# Designing a minibinder against a DUF3000 family protein

The target is a DUF3000 family protein from Scrofimicrobium, possibly a single domain of it: MTIHEPPHDFVNALLSIRDANLPDGLLVKEVPAPGRLAPYAAAINLTTEAEQGDHPLAHSTFVLLYDPEQTDNWGGDLRLVGHVRTQIDQEMSADPVLVDMTWADFLTSLDEAGAHYESPLGTVTRELSQSFGGLELRASALNIELRCSWTPQSQIGNHYEAWANFILLTAGCGEDHPFGLEVRGD

The starting design is a 67-residue minibinder: MKMPPILPFEDFDSKEDYLDYIRDETIKEAEFSLSLTEEEREELGYVYSYLKDEDGNPLFLYAKRKQ

Structure prediction before any mutation:
Amino acid sequence: MTIHEPPHDFVNALLSIRDANLPDGLLVKEVPAPGRLAPYAAAINLTTEAEQGDHPLAHSTFVLLYDPEQTDNWGGDLRLVGHVRTQIDQEMSADPVLVDMTWADFLTSLDEAGAHYESPLGTVTRELSQSFGGLELRASALNIELRCSWTPQSQIGNHYEAWANFILLTAGCGEDHPFGLEVRGD
Amino acid sequence: MKMPPILPFEDFDSKEDYLDYIRDETIKEAEFSLSLTEEEREELGYVYSYLKDEDGNPLFLYAKRKQ
């Protein structure tokens, strides 16, 4: 036997991603999936059409990992991984709430899409990069980066839509929440 | 070219540390895969998904199958 059928839950997740209704303003491309982390995986780049300095405002990767042998370790058979880097200006970089806001906006984006989740983990990084030649500064870049993972507890398409909306939000392309949180209700 | 094996869950002091490790290794390998040429991807065994669109093409262009 040379044919292996993928698990139904993985196939259904892929179909929901294919059928998702994404916002405008993103270039979307499936890329080679990681091979070491799970027997089944898919990876998708989402990049803003909007640019600054001949580079996209935001570039991201959304990865789906499926491994039924990891259920206890992940809290489910699926684990989602998100990675985004977004150009920011000096005023944003200096904002003391930027890091907390980025994480809160991510979780709010999931909640607003009905993307239920468990075990959300993340690292937010302010990044300043400076390139030199000899004693001369050649370039500077300011970015905010989020590396996150979470276990979906609902249809994967909603998580993918939430991620897409969040990417646009970080780049200032989202209409409702460029920097902040909605008022938190009790 | 080959990335190192994944460390087992038992090597980590907490579930959160393990999950952060899995996240970071996922991101690293995704970036590694993007650095490859089409020839290198073929040599490393990246294949299309099992799903097909209306034209009979694989639904996702670069999904790695379990051997």

The site has three main parts. The binder's first helix lies on a target sheet bearing V63, V81, H83 and R147. Its second strand runs beside target E30 and A41, near the helix carrying L14. Between these regions, the target loop from V31 to P39 meets several binder segments.

All structures and changes in binding described here are computed predictions, not laboratory measurements.

## Trial 1: E29->D

The edit E29->D, in the binder's first helix, has a positive predicted effect. Aspartate keeps glutamate's salt bridge to target R36 and its hydrogen bonds to the backbone of G35 and R36, while trading packing on G35 for L37. Binder T26 also reaches target L65. The shorter acid may hold the loop just as well while letting the helix settle closer. D29 is carried forward.

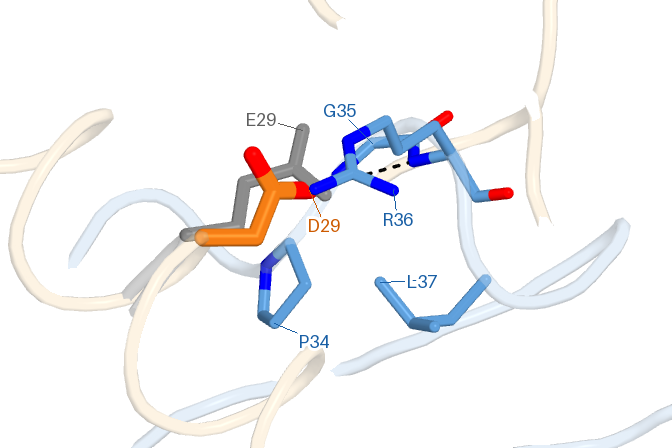
E29->D beside target P34, G35, R36 and L37, with the old side chain gray, the new one orange and target residues blue. In every panel, a dashed line is a polar contact in that particular model; only those that persist from model to model count as bonds in the text.

## Trial 2: E16->K, R23->M, K64->L

This trial combines E16->K and R23->M in the first helix with K64->L in the second strand, and the predicted effect is positive. Binder R23 makes hydrogen bonds to the target but sits near the like charge of target R147. Methionine gives up those bonds, removes the repulsion and adds packing on target L121 and G122.

Binder K16 only grazes target L121, and L64 rests on target Y40 as the lysine does. Relief of repulsion is a plausible explanation, though no edit is isolated. All three join the best design so far.

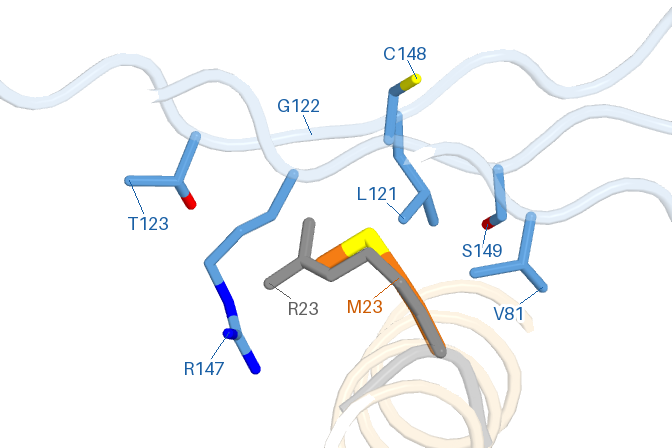
R23->M among target V81, L121, G122, T123 and R147 to S149.

## Trial 3: A63->V

For A63->V, in the second strand, the predicted effect is negative. Binder A63 touches target A33 and pairs its backbone with target A41. Valine keeps both and adds packing on G35 and A41, but binder D29 loses its hydrogen bonds to the target loop. The branched side chain probably nudges that loop out of place. Alanine stays.

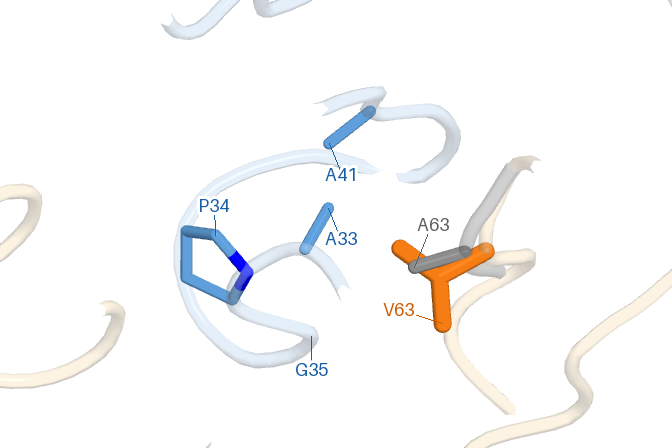
A63->V with target A33, P34, G35 and A41.

## Trial 4: I6->V, Y48->E, A63->S

Together, I6->V, Y48->E and A63->S have a negative predicted effect. Binder V6, in the opening loop, still touches target R36 and L37, and E48, in the first strand, still meets target P32. Binder S63 replaces packing on target A33 with a backbone hydrogen bond. Swapping nonpolar surface for polar groups may suit this loop poorly, but the blame cannot be divided. None is kept.

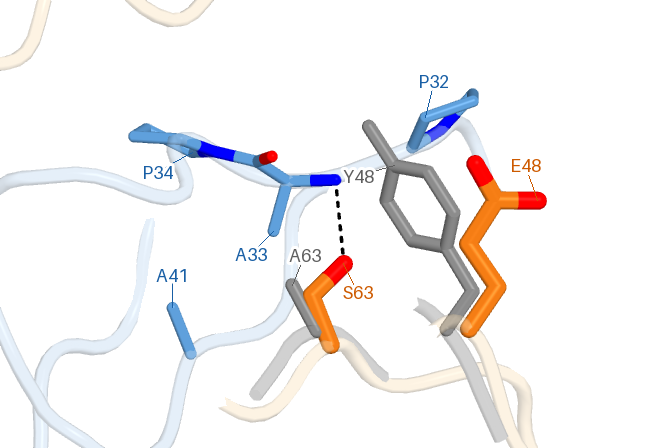
A63->S and Y48->E near target P32, A33, P34 and A41.

## Trial 5: I27->Y

The predicted effect of I27->Y, in the first helix, is negative. Isoleucine lies against target V81, H83 and R147, whereas tyrosine misses V81. Binder D24 also loses its salt bridge to R147, and T26 leaves target L37 and L65. The ring seems too bulky for the helix to seat as before, so I27 remains.

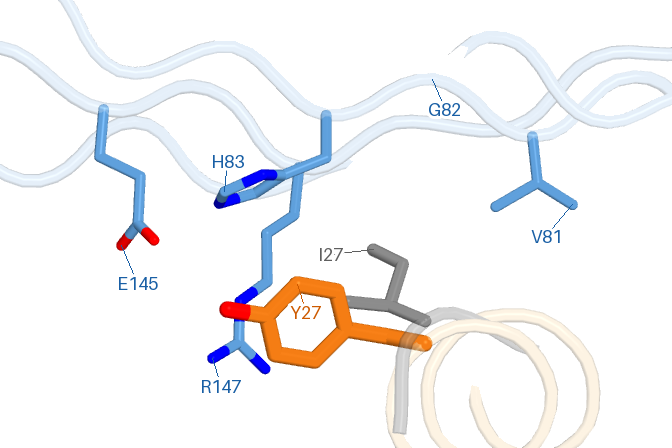
I27->Y beside target V81, G82, H83, E145 and R147.

## Trial 6: D20->S, L51->F, L61->F

Combining D20->S, L51->F and L61->F gives a negative predicted effect. Binder position 20 hardly reaches the target either way, and position 61 keeps its backbone bond to target E30. In the first strand, F51 gains target P6 and F10 but leaves L15, while binder Y62 loses target L14. The new ring may compete with Y62 for space, although it is not tested alone. The edits are dropped.

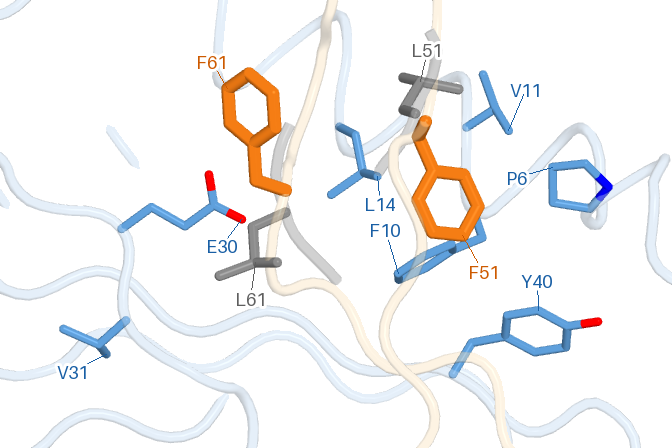
L51->F and L61->F with target P6, F10, V11, L14, E30, V31 and Y40.

## Trial 7: I22->A

With I22->A, in the first helix, the predicted effect is neutral. Alanine gives up nearly all of isoleucine's contact with target L37, but binder E25 now packs there. Binder I6, T26 and D29 also cover L37, which may make I22 dispensable. The best design so far is unchanged.

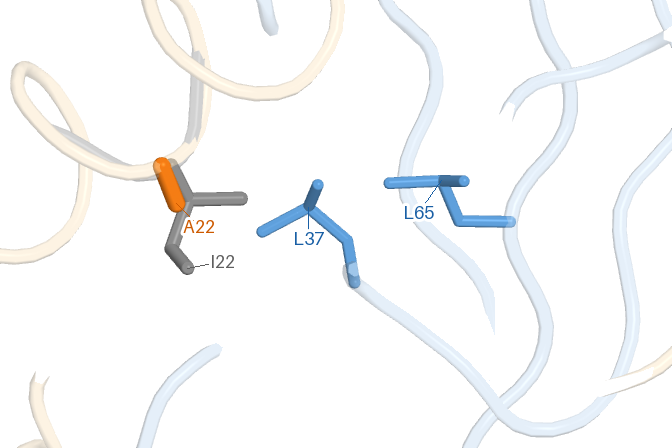
I22->A near target L37 and L65.

## Trial 8: I27->V, F60->L, K66->Q

The set I27->V, F60->L and K66->Q has a negligible predicted effect. Binder V27 loses target V81, and L60, in the second strand, loses target I17 and I44 while keeping L14, R18 and E30. Binder Q66, in the closing loop, retains the bond to target G35, which needs only backbone atoms. The smaller hydrophobic residues appear tolerated in this combination, but nothing is adopted.

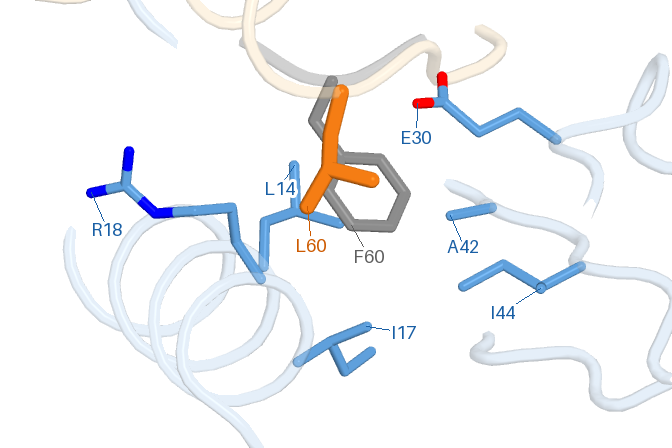
F60->L against target L14, I17, R18, E30, A42 and I44.

## Trial 9: M3->K, I27->F, R41->L

When M3->K, I27->F and R41->L are made together, the predicted effect is negative. Binder K3 brings a positive charge close to target R36, while L41, in the second helix, stays on target P32. Binder F27 adds target G82, but its neighbors M23 and D24 lose their hold on target R147. Repulsion, crowding by the ring or both could be responsible. The set is discarded.

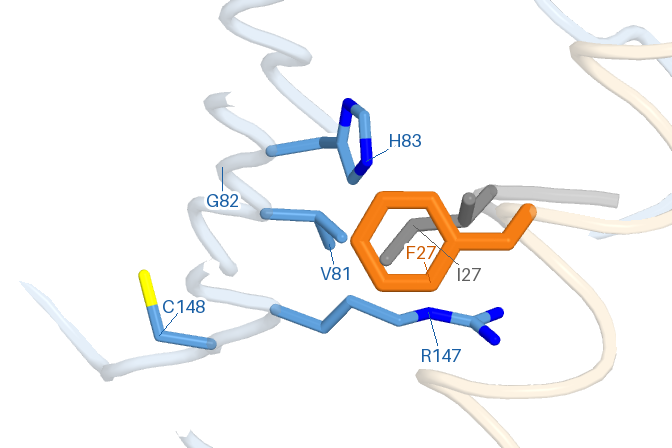
I27->F with target V81, G82, H83, R147 and C148.

## Trial 10: K15->G, I27->M, F60->M

The predicted effect is negative for K15->G, I27->M and F60->M together. Glycine removes binder K15's faint contacts around target N73 and may destabilize the first helix. Binder M27 keeps isoleucine's partners, while M60 loses target E30 and I44. These contacts do not single out a cause, and none of the edits is retained.

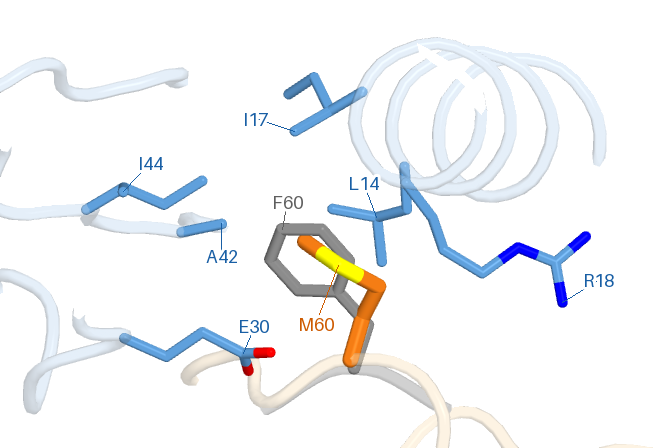
F60->M beside target L14, I17, R18, E30, A42 and I44.

## Trial 11: A63->P

A63->P has a strongly negative predicted effect. Proline still touches target A41, but the backbone pairing with it disappears, as does packing on target A33. Proline has no amide hydrogen to donate and fits poorly within a strand, so broken pairing is the likely cause. A63 is kept.

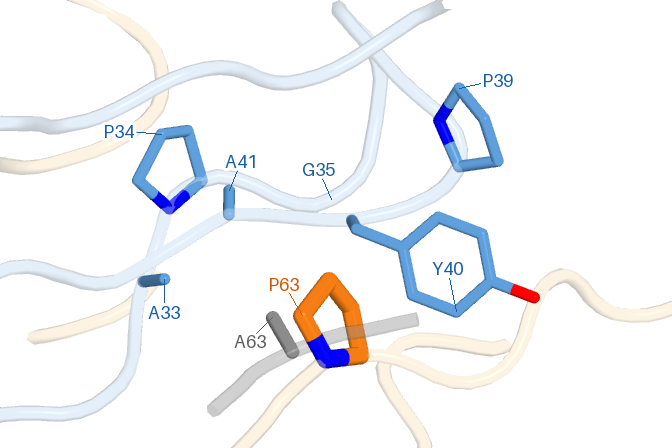
A63->P near target A33, P34, G35, P39, Y40 and A41.

## Trial 12: F60->R, Y62->L, A63->K

Three edits in the second strand, F60->R, Y62->L and A63->K, give a strongly negative predicted effect. Binder R60 abandons the hydrophobic patch around target L14. Binder L62 moves from target P6, F10, L14 and Y40 to V28, K29, E30 and I44.

Binder K63 loses the pairing with target A41 and lands by R18 and D19. The strand as a whole has shifted, perhaps because long charged side chains cannot occupy its nonpolar sites. No single edit can be blamed, and all are set aside.

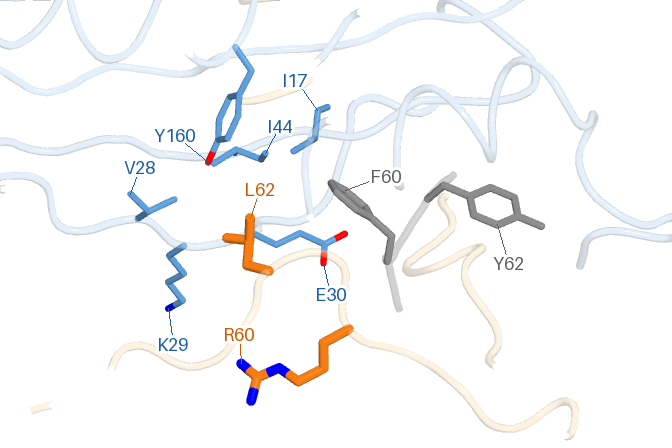
Y62->L and F60->R, with the old binder laid onto the new pose, near target I17, V28, K29, E30, I44 and Y160.

## Trial 13: F60->M

On its own, F60->M has a neutral predicted effect. Methionine loses target E30 and I44 but still covers L14, I17 and R18, so hydrophobic character seems to matter more here than a ring. This suggests that the loss in trial 10 involves K15->G or I27->M. F60 stays.

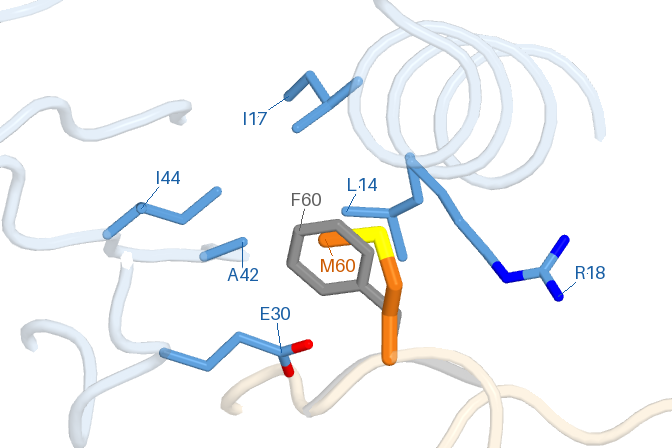
F60->M with target L14, I17, R18, E30, A42 and I44.

## Trial 14: M23->F

For M23->F, the predicted effect is strongly negative. Methionine stretches across target L121, G122 and R147 to S149. Phenylalanine touches only V81 and R147, and binder I27 loses its own contact with R147. The site apparently needs a slender, flexible chain, as both methionine and the original arginine provide. M23 is retained.

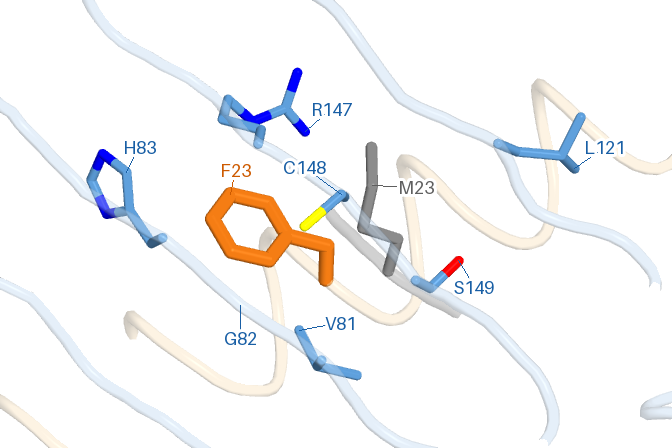
M23->F among target V81, G82, H83, L121 and R147 to S149.

## Trial 15: Y48->W

The edit Y48->W has a negative predicted effect. Tryptophan keeps tyrosine's contact with target P32 and adds packing and a hydrogen bond at A33. However, binder R65 loses its salt bridge to target D67, and binder K66 its backbone bond to target G35. The larger ring may rearrange the target loop at the expense of the binder's tail. Y48 remains.

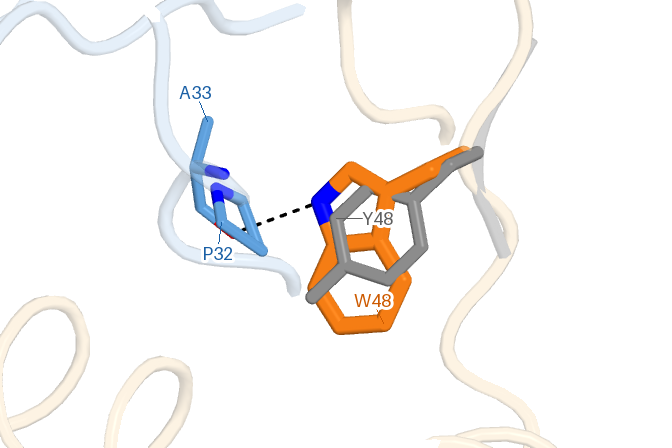
Y48->W beside target P32 and A33.

## Trial 16: R65->W

With R65->W, in the closing loop, the predicted effect is negative. Arginine packs on target A38 and P39 and forms a salt bridge with D67. Tryptophan keeps the backbone bond to P39 but turns toward G35 and R36, and binder K66 loses its bond to G35. The lost charge pair and the misplaced bulk probably both contribute. R65 stays.

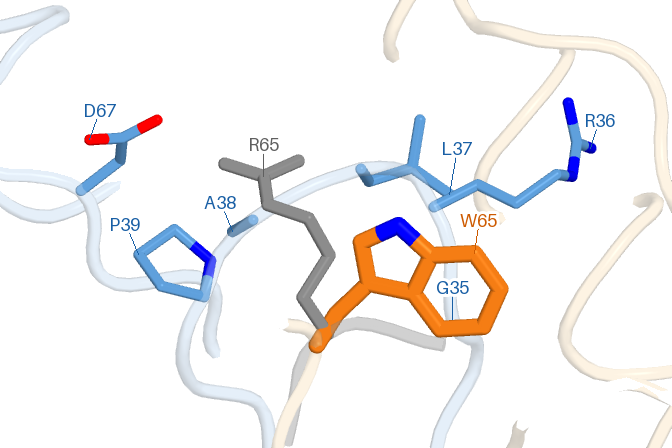
R65->W with target G35 to P39 and D67.

## The best design

The overall best comes from trial 2 and carries E16->K, R23->M, E29->D and K64->L. It is predicted to bind far better than the start, with a confidently modelled interface.

Its sequence is: MKMPPILPFEDFDSKKDYLDYIMDETIKDAEFSLSLTEEEREELGYVYSYLKDEDGNPLFLYALRKQ

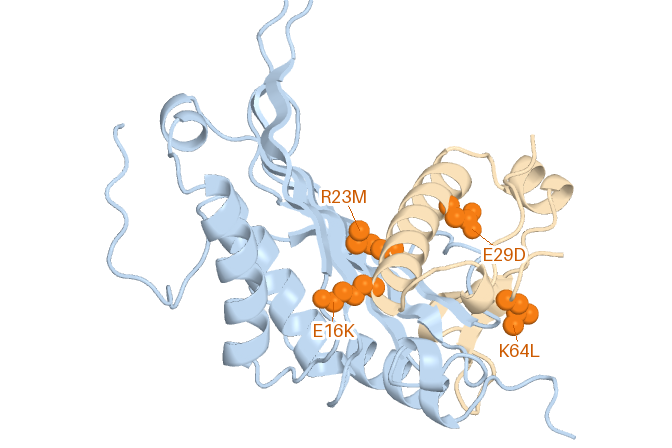
The final complex, with the target pale blue, the binder pale orange and side chains that differ from the start as orange spheres.

## What this target wants

Along the binder's first helix, the predictions favor a flexible, uncharged side chain at 23 and a compact aliphatic one at 27, both against target R147, with D24 supplying an opposite charge. Aromatic rings at 23 or 27 fare poorly. A short acid at 29 suits target R36 and the loop backbone, while I22 can shrink.

In the second strand, the predictions favor alanine at 63 with its backbone paired to target A41, and a hydrophobic residue at 60, where methionine serves about as well as phenylalanine. Binder L51 and Y62 share the patch around target L14, though neither is tested alone. Binder Y48 suits target P32, and R65 suits target D67.

The modelled results argue against proline or extra bulk at 63 and tryptophan at 48 or 65. Less firmly, they argue against positive charges beside target R36 and R147. A larger side chain that gains contacts often does so at its neighbors' expense.